The target was an Apea-like HEPN domain-containing protein from bacteria.

Target sequence: MEKTWASGALELLKHADEHINKEQAFDKRIAFISIDNSVETAIRTFIFMPSSLSKVNFSFKEKDEIGNSFPKMVNLLSEKTSDKIPGIEFSDIEFYHRLRNQLYHDGTGLSVDKNHLEAYRTIGELLLKKLFKIEFNLIILLKTSHFLI

Starting minibinder sequence: GEEERKAMRQAMQRLLAAVIKQVAFGEPTEESFNEALDILKAGIEVYASFIAAQGPGEGAEEDEELLQVLKDAYEQYKEKRDYLREKRRRAQ

Here is the predicted structure of the unmutated complex.
């Protein structure tokens, strides 16, 4: 409702949640890819949204130079916000994105480690909270287990 | 009243979201930014008129804050448009 510019990233994370607890390796790959897409969408939206929303100044030259490069986007975000987003290791985001790329290139049906999946999901949620001040509702928290209402 | 303010804020937030989507994920061209700027300008004019018509009251501060966000977006995306225009000029 309130942060409609973050809705794309949120929808992708909710899509991952539809698959994350299923037993099949295919579902875990779908969840992992959807988390990665949510992370990429969130970061790019944050960089390109007005600075009065993000409270971070990204110059037009910086925006032009990142192009479509995920590593350049992550590096730019890290440089501008590392003191504002404690608890996110940007090197972990880069690692999980490389793992996602392996899932596309190998075509072997690689299984995604459950611990990586859960960690990346946690990073995705934390990014939405920190970048867009999204409050996850009770239904979302119940689906991720561990959390009480 | 309050319902009208909430509906207008939602409409302006959706307008802003559409503009952000276009500048973030669309083609990085002067023409694409001009389209985004036209949408923002129209939205700013409508919203400013609405705020003036509503006057002071509950929710007015929220409306003025969002209007300022739209204006900031306009100026910021205009600067990017001008950068792309100058970059194109230098390539010629």
């Amino acid at each position: 409702m309130e942060k409609t510019w973050a809705s794309g990233a949120l929808e992708l994370l909710k899509h991952a949640d539809e698959h994350i607890n299923k037993e099949q390796a295919f579902d875990k790959r779908i969840a992992f890819i959807s988390i990665d897409n949510s992370v990429e969408t969130a970061i790019r939206t944050f960089i390109f949204m007005p600075s009065s929303l993000s409270k971070v100044n990204f110059s037009f030259k910086e925006k032009d130079e990142i192009g479509n490069s995920f590593p350049k986007m992550v590096n730019l975000l890290s440089e501008k916000t590392s003191d504002k987003i404690p608890g996110i290791e940007f090197s972990d985001i880069e690692f999980y994105h490389r793992l996602r790329n392996q899932l596309y290139h190998d075509g072997t049906g690689l299984s995604v480690d459950k611990n990586h999946l859960e960690a990346y999901r946690t990073i995705g949620e934390l990014l939405l909270k920190k970048l867009f001040k999204i409050e996850f509702n009770l239904i979302i928290l119940l689906k991720t287990s561990h959390f009480l209402i | 009243g309050e319902e009208e303010r909430k509906a207008m804020r939602q409409a302006m937030q959706r307008l802003l979201a559409a503009v952000i989507k276009q500048v973030a994920f669309g083609e990085p061209t002067e023409e694409s930014f001009n389209e985004a700027l036209d949408i923002l300008k129209a939205g700013i004019e409508v919203y400013a008129s609405f705020i003036a018509a509503q006057g002071p009251g509950e929710g007015a501060e929220e409306d003025e804050e969002l209007l300022q966000v739209l204006k900031d977006a306009y100026e910021q995306y205009k600067e990017k448009r001008d950068y792309l225009r100058e970059k194109r000029r230098r390539a010629q």

All structures and effects on binding described here were computed by a predictive model, not measured.

The first trial made two swaps in the binder, Ile20Tyr and Ala73Tyr. Ile20, on helix 1, lay against the target's Trp5, Met49 and Pro50, and Ala73, on helix 3, met the same proline. The pair was predicted to diminish binding sharply relative to the template, meaning the best design so far, here the starting one. The variant could not be placed reliably on the target, perhaps because two bulky rings crowded that proline.

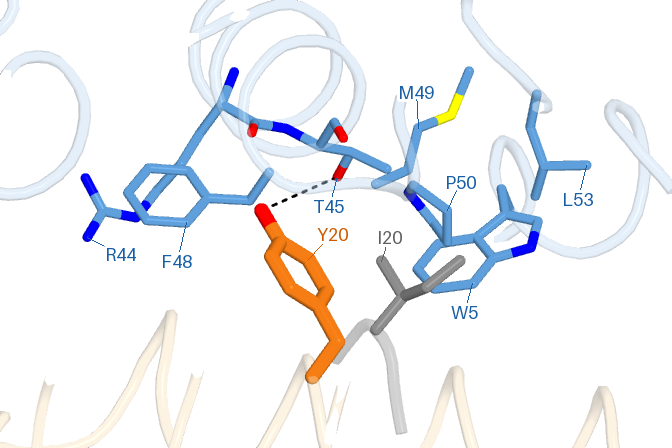
Ile20Tyr, with the old side chain in gray, the new one in orange, and target residues including Trp5, Met49 and Pro50 in blue. In every panel, a dashed line is a polar contact in that particular model; some don't hold up in repeat predictions, and the text doesn't count them.

Trial 2 combined Gln10Leu and Leu16Glu on helix 1. Gln10 had no stable contact, whereas Leu16 rested on the target's Trp5. These swaps were expected to hurt badly, and no dependable bound arrangement emerged. Burying a carboxylate against tryptophan costs favorable interactions with water, which makes Glu16 the likelier culprit, although it was not tested alone.

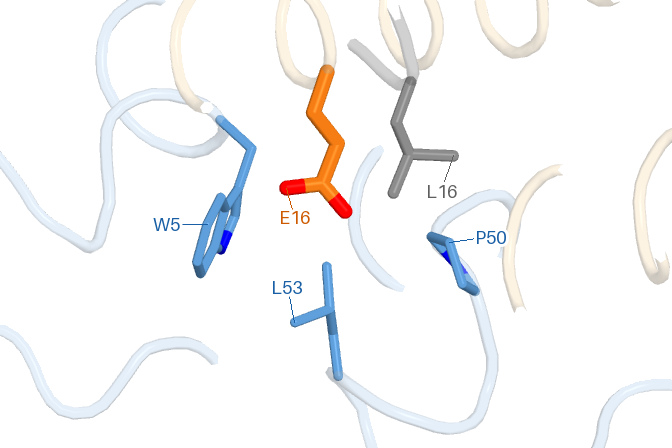
Leu16Glu beside the target's Trp5, Pro50 and Leu53.

In trial 3, Gln76Phe replaced a helix 3 residue that hydrogen-bonded to the backbone of the target's Ser51. The swap was predicted to diminish binding. The ring settled against the target's Met49, Pro50 and Ser51, but the hydrogen bond disappeared, and binder Val69 lost touch with target Leu53. The added packing apparently did not repay those losses.

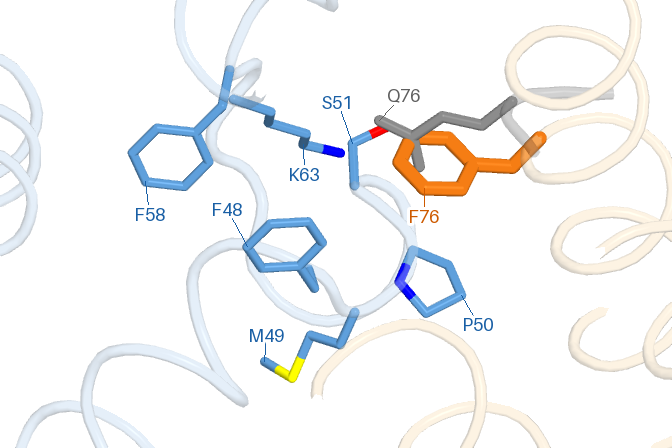
Gln76Phe near the target's Met49, Pro50 and Ser51.

Trial 4 paired Ile20Met with Lys87Glu. Ile20 sat on the target's Trp5, Met49 and Pro50, while Lys87, on helix 3, formed a salt bridge with the target's Asp64. Together the swaps were expected to hurt severely. Met20 kept the same partners, but Glu87 had no lasting contact, and binder Gln13 lost its backbone hydrogen bond to target Thr4. Repulsion from the target's Asp64 or methionine's greater flexibility could have been responsible.

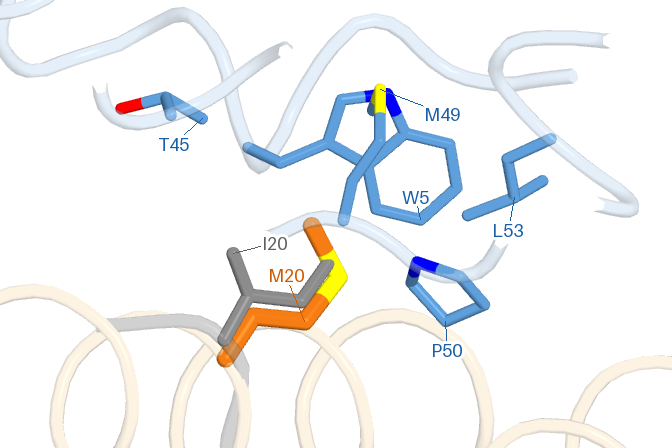
Ile20Met among the target's Trp5, Met49 and Pro50.

Trial 5 introduced Gln76Glu and Lys87Phe, replacing the partners of the target's Ser51 backbone and Asp64, respectively. Predicted binding was essentially unchanged, and the template was kept. On the target, Glu76 touched Pro50, hydrogen-bonded to both the backbone and side chain of Ser51, and formed a salt bridge with Lys63. Phe87 found no regular partner, and binder Tyr83 lost its hydrogen bond to target Asp64. Gains at one site may have offset losses at the other.

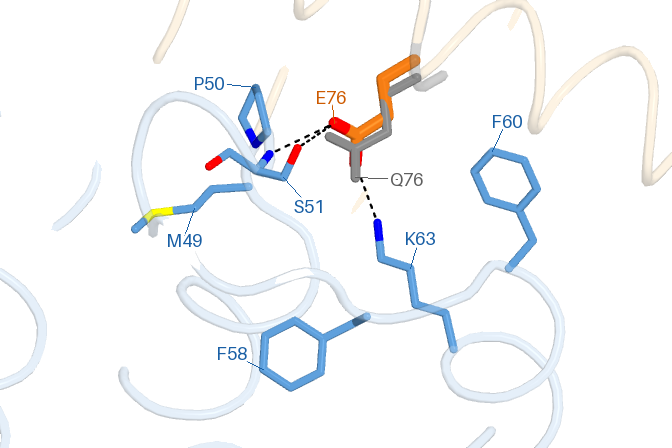
Gln76Glu with the target's Pro50, Ser51 and Lys63.

Ala17Trp and Gln76Trp came together in trial 6. Ala17, on helix 1, nestled against the target's Thr4 and Trp5, and Gln76 bonded to the target's Ser51 backbone. The combination was predicted to diminish binding greatly. Trp17 additionally reached target Thr45, and Trp76 spread over the target's Phe48, Met49, Pro50, Phe60 and Lys63. However, the bond to Ser51 vanished, as did that between binder Gln13 and target Thor4. The large rings may have held polar partners apart, a reminder that more contact need not mean a better fit.

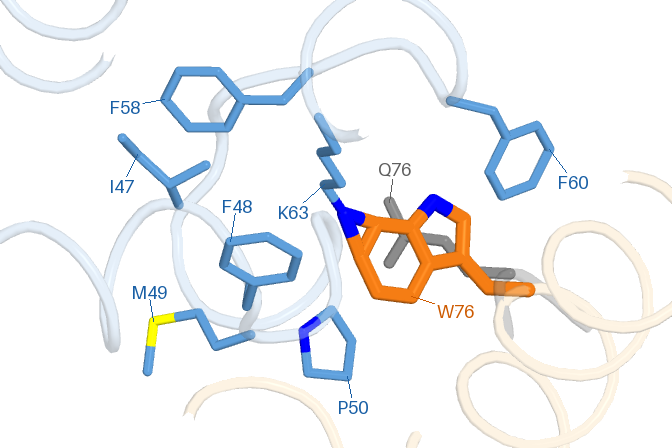
Gln76Trp amid the target's Phe48, Met49, Pro50, Phe60 and Lys63.

Trial 7 tested Tyr47Ala on helix 2, where the tyrosine had no sustained contact with the target. The swap was expected neither to help nor to hurt, and was not adopted. Alanine made no lasting contact either, suggesting that this position contributed little to the interface.

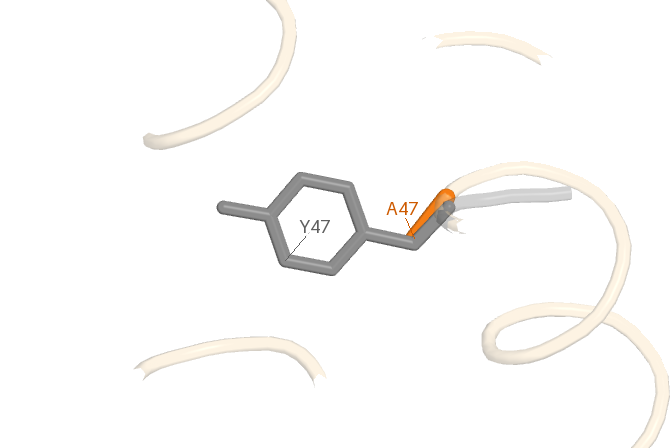
Tyr47Ala, with no target residue near enough to draw.

Trial 8 made the helix 1 swaps Leu16Met and Val23Leu. Leu16 leaned on the target's Trp5, and Val23 only grazed the target's Phe48. The pair was predicted to diminish binding steeply. Met16 touched the target's Trp5 and Pro50, Leu23 remained marginal, and binder Tyr83 lost its hydrogen bond to target Asp64. These modest changes did not explain so large a drop.

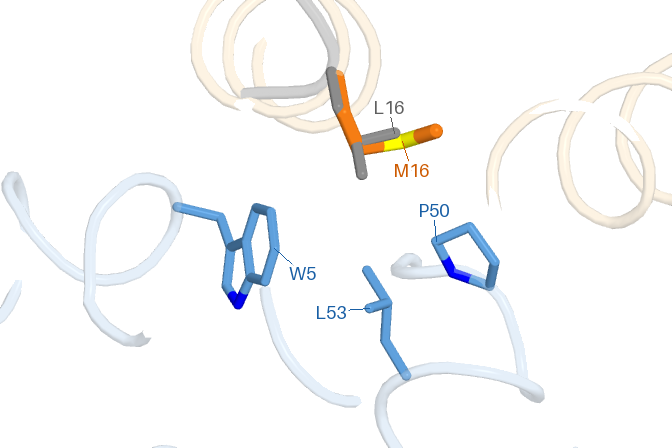
Leu16Met next to the target's Trp5, Pro50 and Leu53.

In trial 9, Ala24Trp accompanied Leu84His. Ala24, on helix 1, made a backbone hydrogen bond to the target's Arg44 and sat against its Phe48, while Leu84, on helix 3, had no consistent partner. The swaps were expected to hurt greatly. No trustworthy placement was found, possibly because tryptophan could not fit where the helix approached the target so closely.

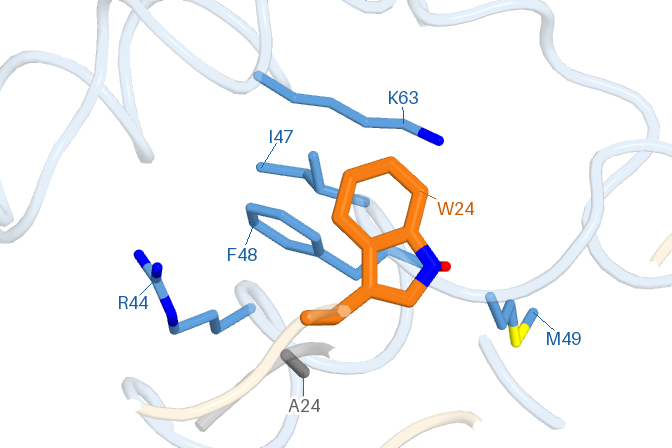
Ala24Trp, overlaid on the template's pose, near the target's Arg44 and Phe48.

Trial 10 made Ala24Asp alone, again replacing the alanine beside the target's Arg44 and Phe48. It was predicted to diminish binding drastically, and the binder's position became uncertain. This time the effect belonged to one swap. A snug site beside an aromatic ring probably had little tolerance for added bulk or charge, and aspartate also tends to destabilize helices.

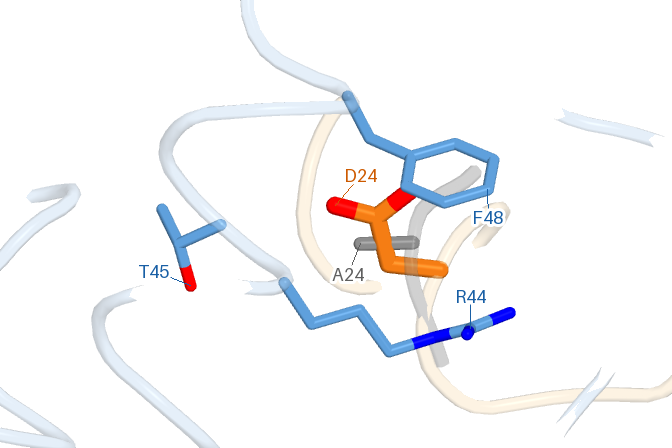
Ala24Asp, superimposed on the template's pose, with the target's Arg44, Thr45 and Phe48.

Trial 11 brought Gln13Ser and Ala17Gly to helix 1. Gln13 had a backbone hydrogen bond to the target's Thr4 and lay on its Trp5, and Ala17 touched both. The pair was predicted to boost binding, and this variant became the template. Ser13 kept the bond to Thr4, met the target's Met1 and hydrogen-bonded to the backbone of its Glu2. Gly17 only brushed the alanine's former partners, while binder Leu66 gained contact with target Met1. Smaller side chains may have let the target's N-terminus settle closer, though neither swap could be credited separately.

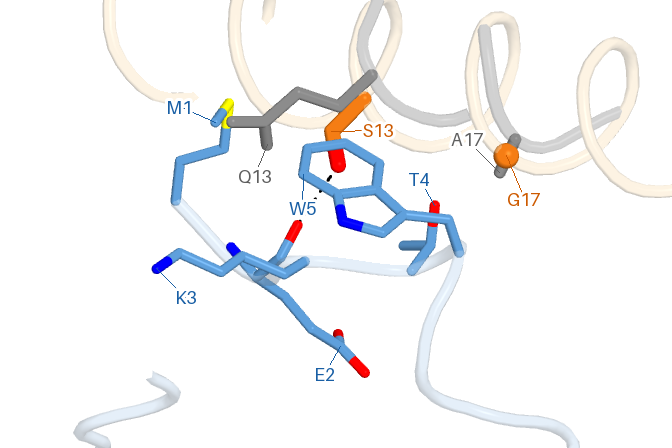
Gln13Ser and Ala17Gly alongside target residues Met1 through Trp5.

Trial 12 applied Ala24Gln and Tyr83His to the new template. Ala24 adjoined the target's Arg44 and Phe48, and Tyr83, on helix 3, touched the target's Phe60 and Asp64, hydrogen-bonding to the latter. The swaps were expected to hurt badly, and the modelled complex was unreliable. His83 may have contributed, but tryptophan, aspartate and glutamine at position 24 were all larger than alanine, pointing to limited room.

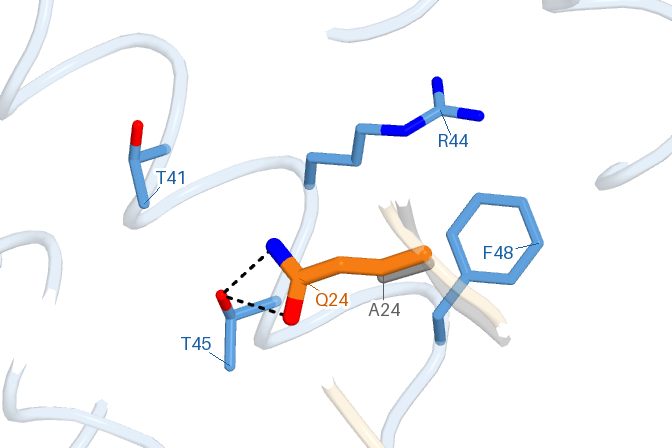
Ala24Gln facing the target's Thr41, Arg44, Thr45 and Phe48.

Lys21Met and Glu79Gln made up trial 13. Lys21, on helix 1, lacked a stable contact, and Glu79, on helix 3, rested on the target's Phe60. Predicted binding stayed about level, so neither swap was retained. Met21 reached the target's Trp5 and Thr45, and Gln79 stayed on Phe60, but binder Lys80 lost its hydrogen bond to that phenylalanine's backbone. The gain and loss may have cancelled.

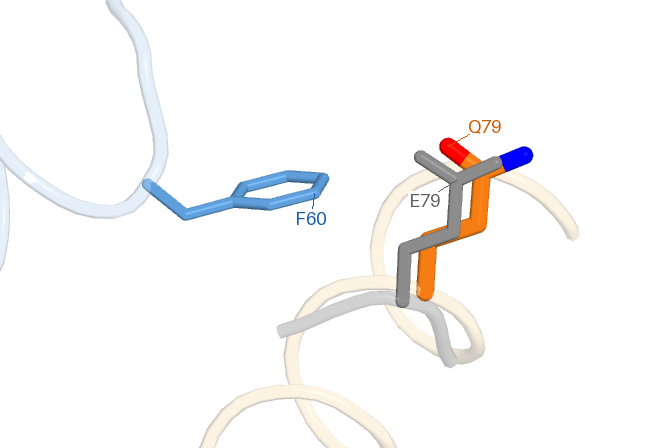
Glu79Gln beside the target's Phe60.

Trial 14 tested Lys80Phe on helix 3. In the template, Lys80 lay along the target's Phe60 and hydrogen-bonded to its backbone. The swap was expected to help and was carried forward. Phe80 packed among the target's Phe48, Phe60 and Lys63. Elsewhere, binder Asp72 gained a hydrogen bond to target Ser52, and binder Tyr83 and Leu84 picked up contacts with target Lys61 and Asp64, respectively. A ring probably suited this patch of aromatic groups and lysine methylenes well enough to outweigh the lost bond.

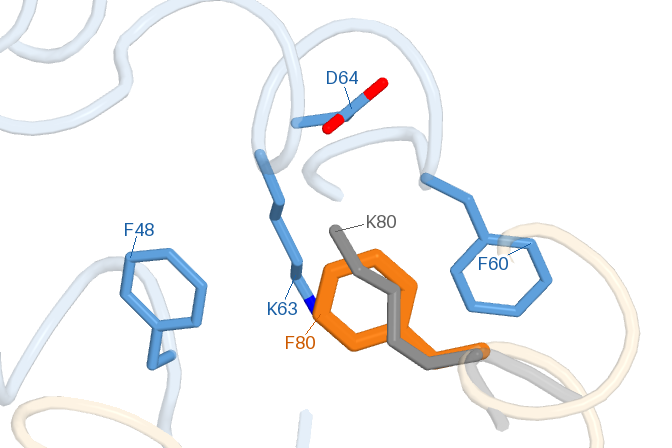
Lys80Phe among the target's Phe48, Phe60, Lys63 and Asp64.

Trial 15 joined Ser13Lys with Glu62Gly. Ser13 engaged the target's Met1, Glu2 and Thr4, whereas Glu62, on helix 3, had no persistent contact. The swaps were predicted to leave binding much as it was, and the template stood. Lys13 kept the backbone bond to target Thr4, touched target Trp5 and formed a salt bridge with target Glu2, while Gly62 stayed uninvolved. Binder positions 13 and 66 both lost the target's Met1, plausibly offsetting the new charge pair.

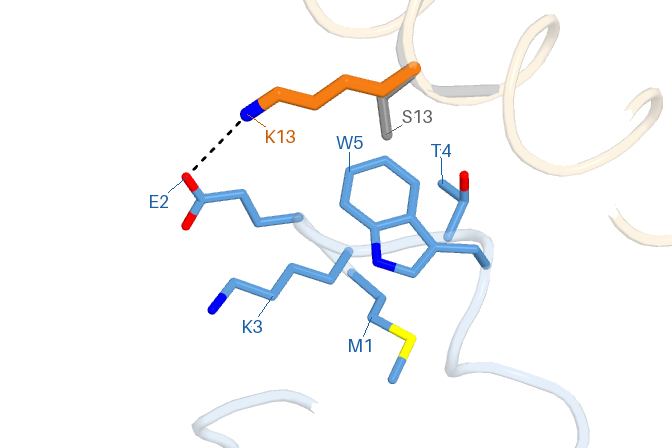
Ser13Lys near the target's Met1, Glu2, Thr4 and Trp5.

In trial 16, Arg14Phe and Val23Ile replaced helix 1 residues that merely skimmed the target's Thr4 and Phe48, respectively. The pair was expected to make little difference and was not kept. Both new side chains touched just as lightly, so their hydrophobic surface probably found little to cover.

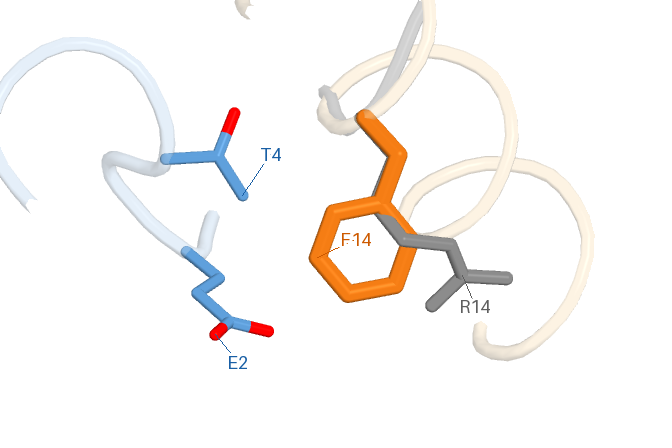
Arg14Phe with the target's Glu2 and Thr4.

The best design overall carried Gln13Ser, Ala17Gly and Lys80Phe. Together these were predicted to boost binding greatly over the start, and the interface was modelled with confidence.

Final sequence: GEEERKAMRQAMSRLLGAVIKQVAFGEPTEESFNEALDILKAGIEVYASFIAAQGPGEGAEEDEELLQVLKDAYEQYKEFRDYLREKRRRAQ

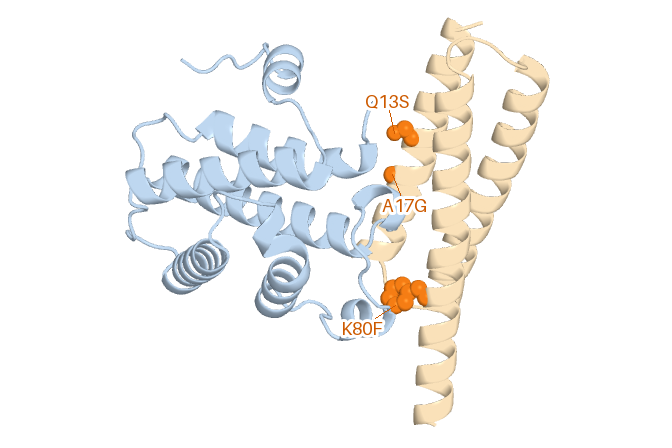
The final complex, with the target in pale blue, the binder in pale orange and side chains that differ from the start as orange spheres.

The predictions favored a binder that met this target through helices 1 and 3. On helix 1, that meant hydrophobic Leu16 and Ile20 against the target's Trp5, compact Ala24 beside its Arg44 and Phe48, and the small Ser13 and Gly17 pair by its N-terminus. Binder Phe25, never varied, covered the target's Thr41 and Arg44.

On helix 3, they favored a hydrogen-bonding side chain at position 76 for the target's Ser51, and phenylalanine at 80 for its Phe48, Phe60 and Lys63. Supporting contacts, not tested individually, came from binder Ala73 and Tyr77 on target Pro50, binder Asp72 on target Ser52, and binder Tyr83 and Lys87 on target Asp64.

The predictions argued most directly against aspartate at binder position 24 and phenylalanine at 76, and probably against other larger residues at the former or aromatics at the latter. Paired swaps also cast suspicion on large rings at 17, 20 or 73, negative charge at 16 or 87, and even methionine at 16 or 20.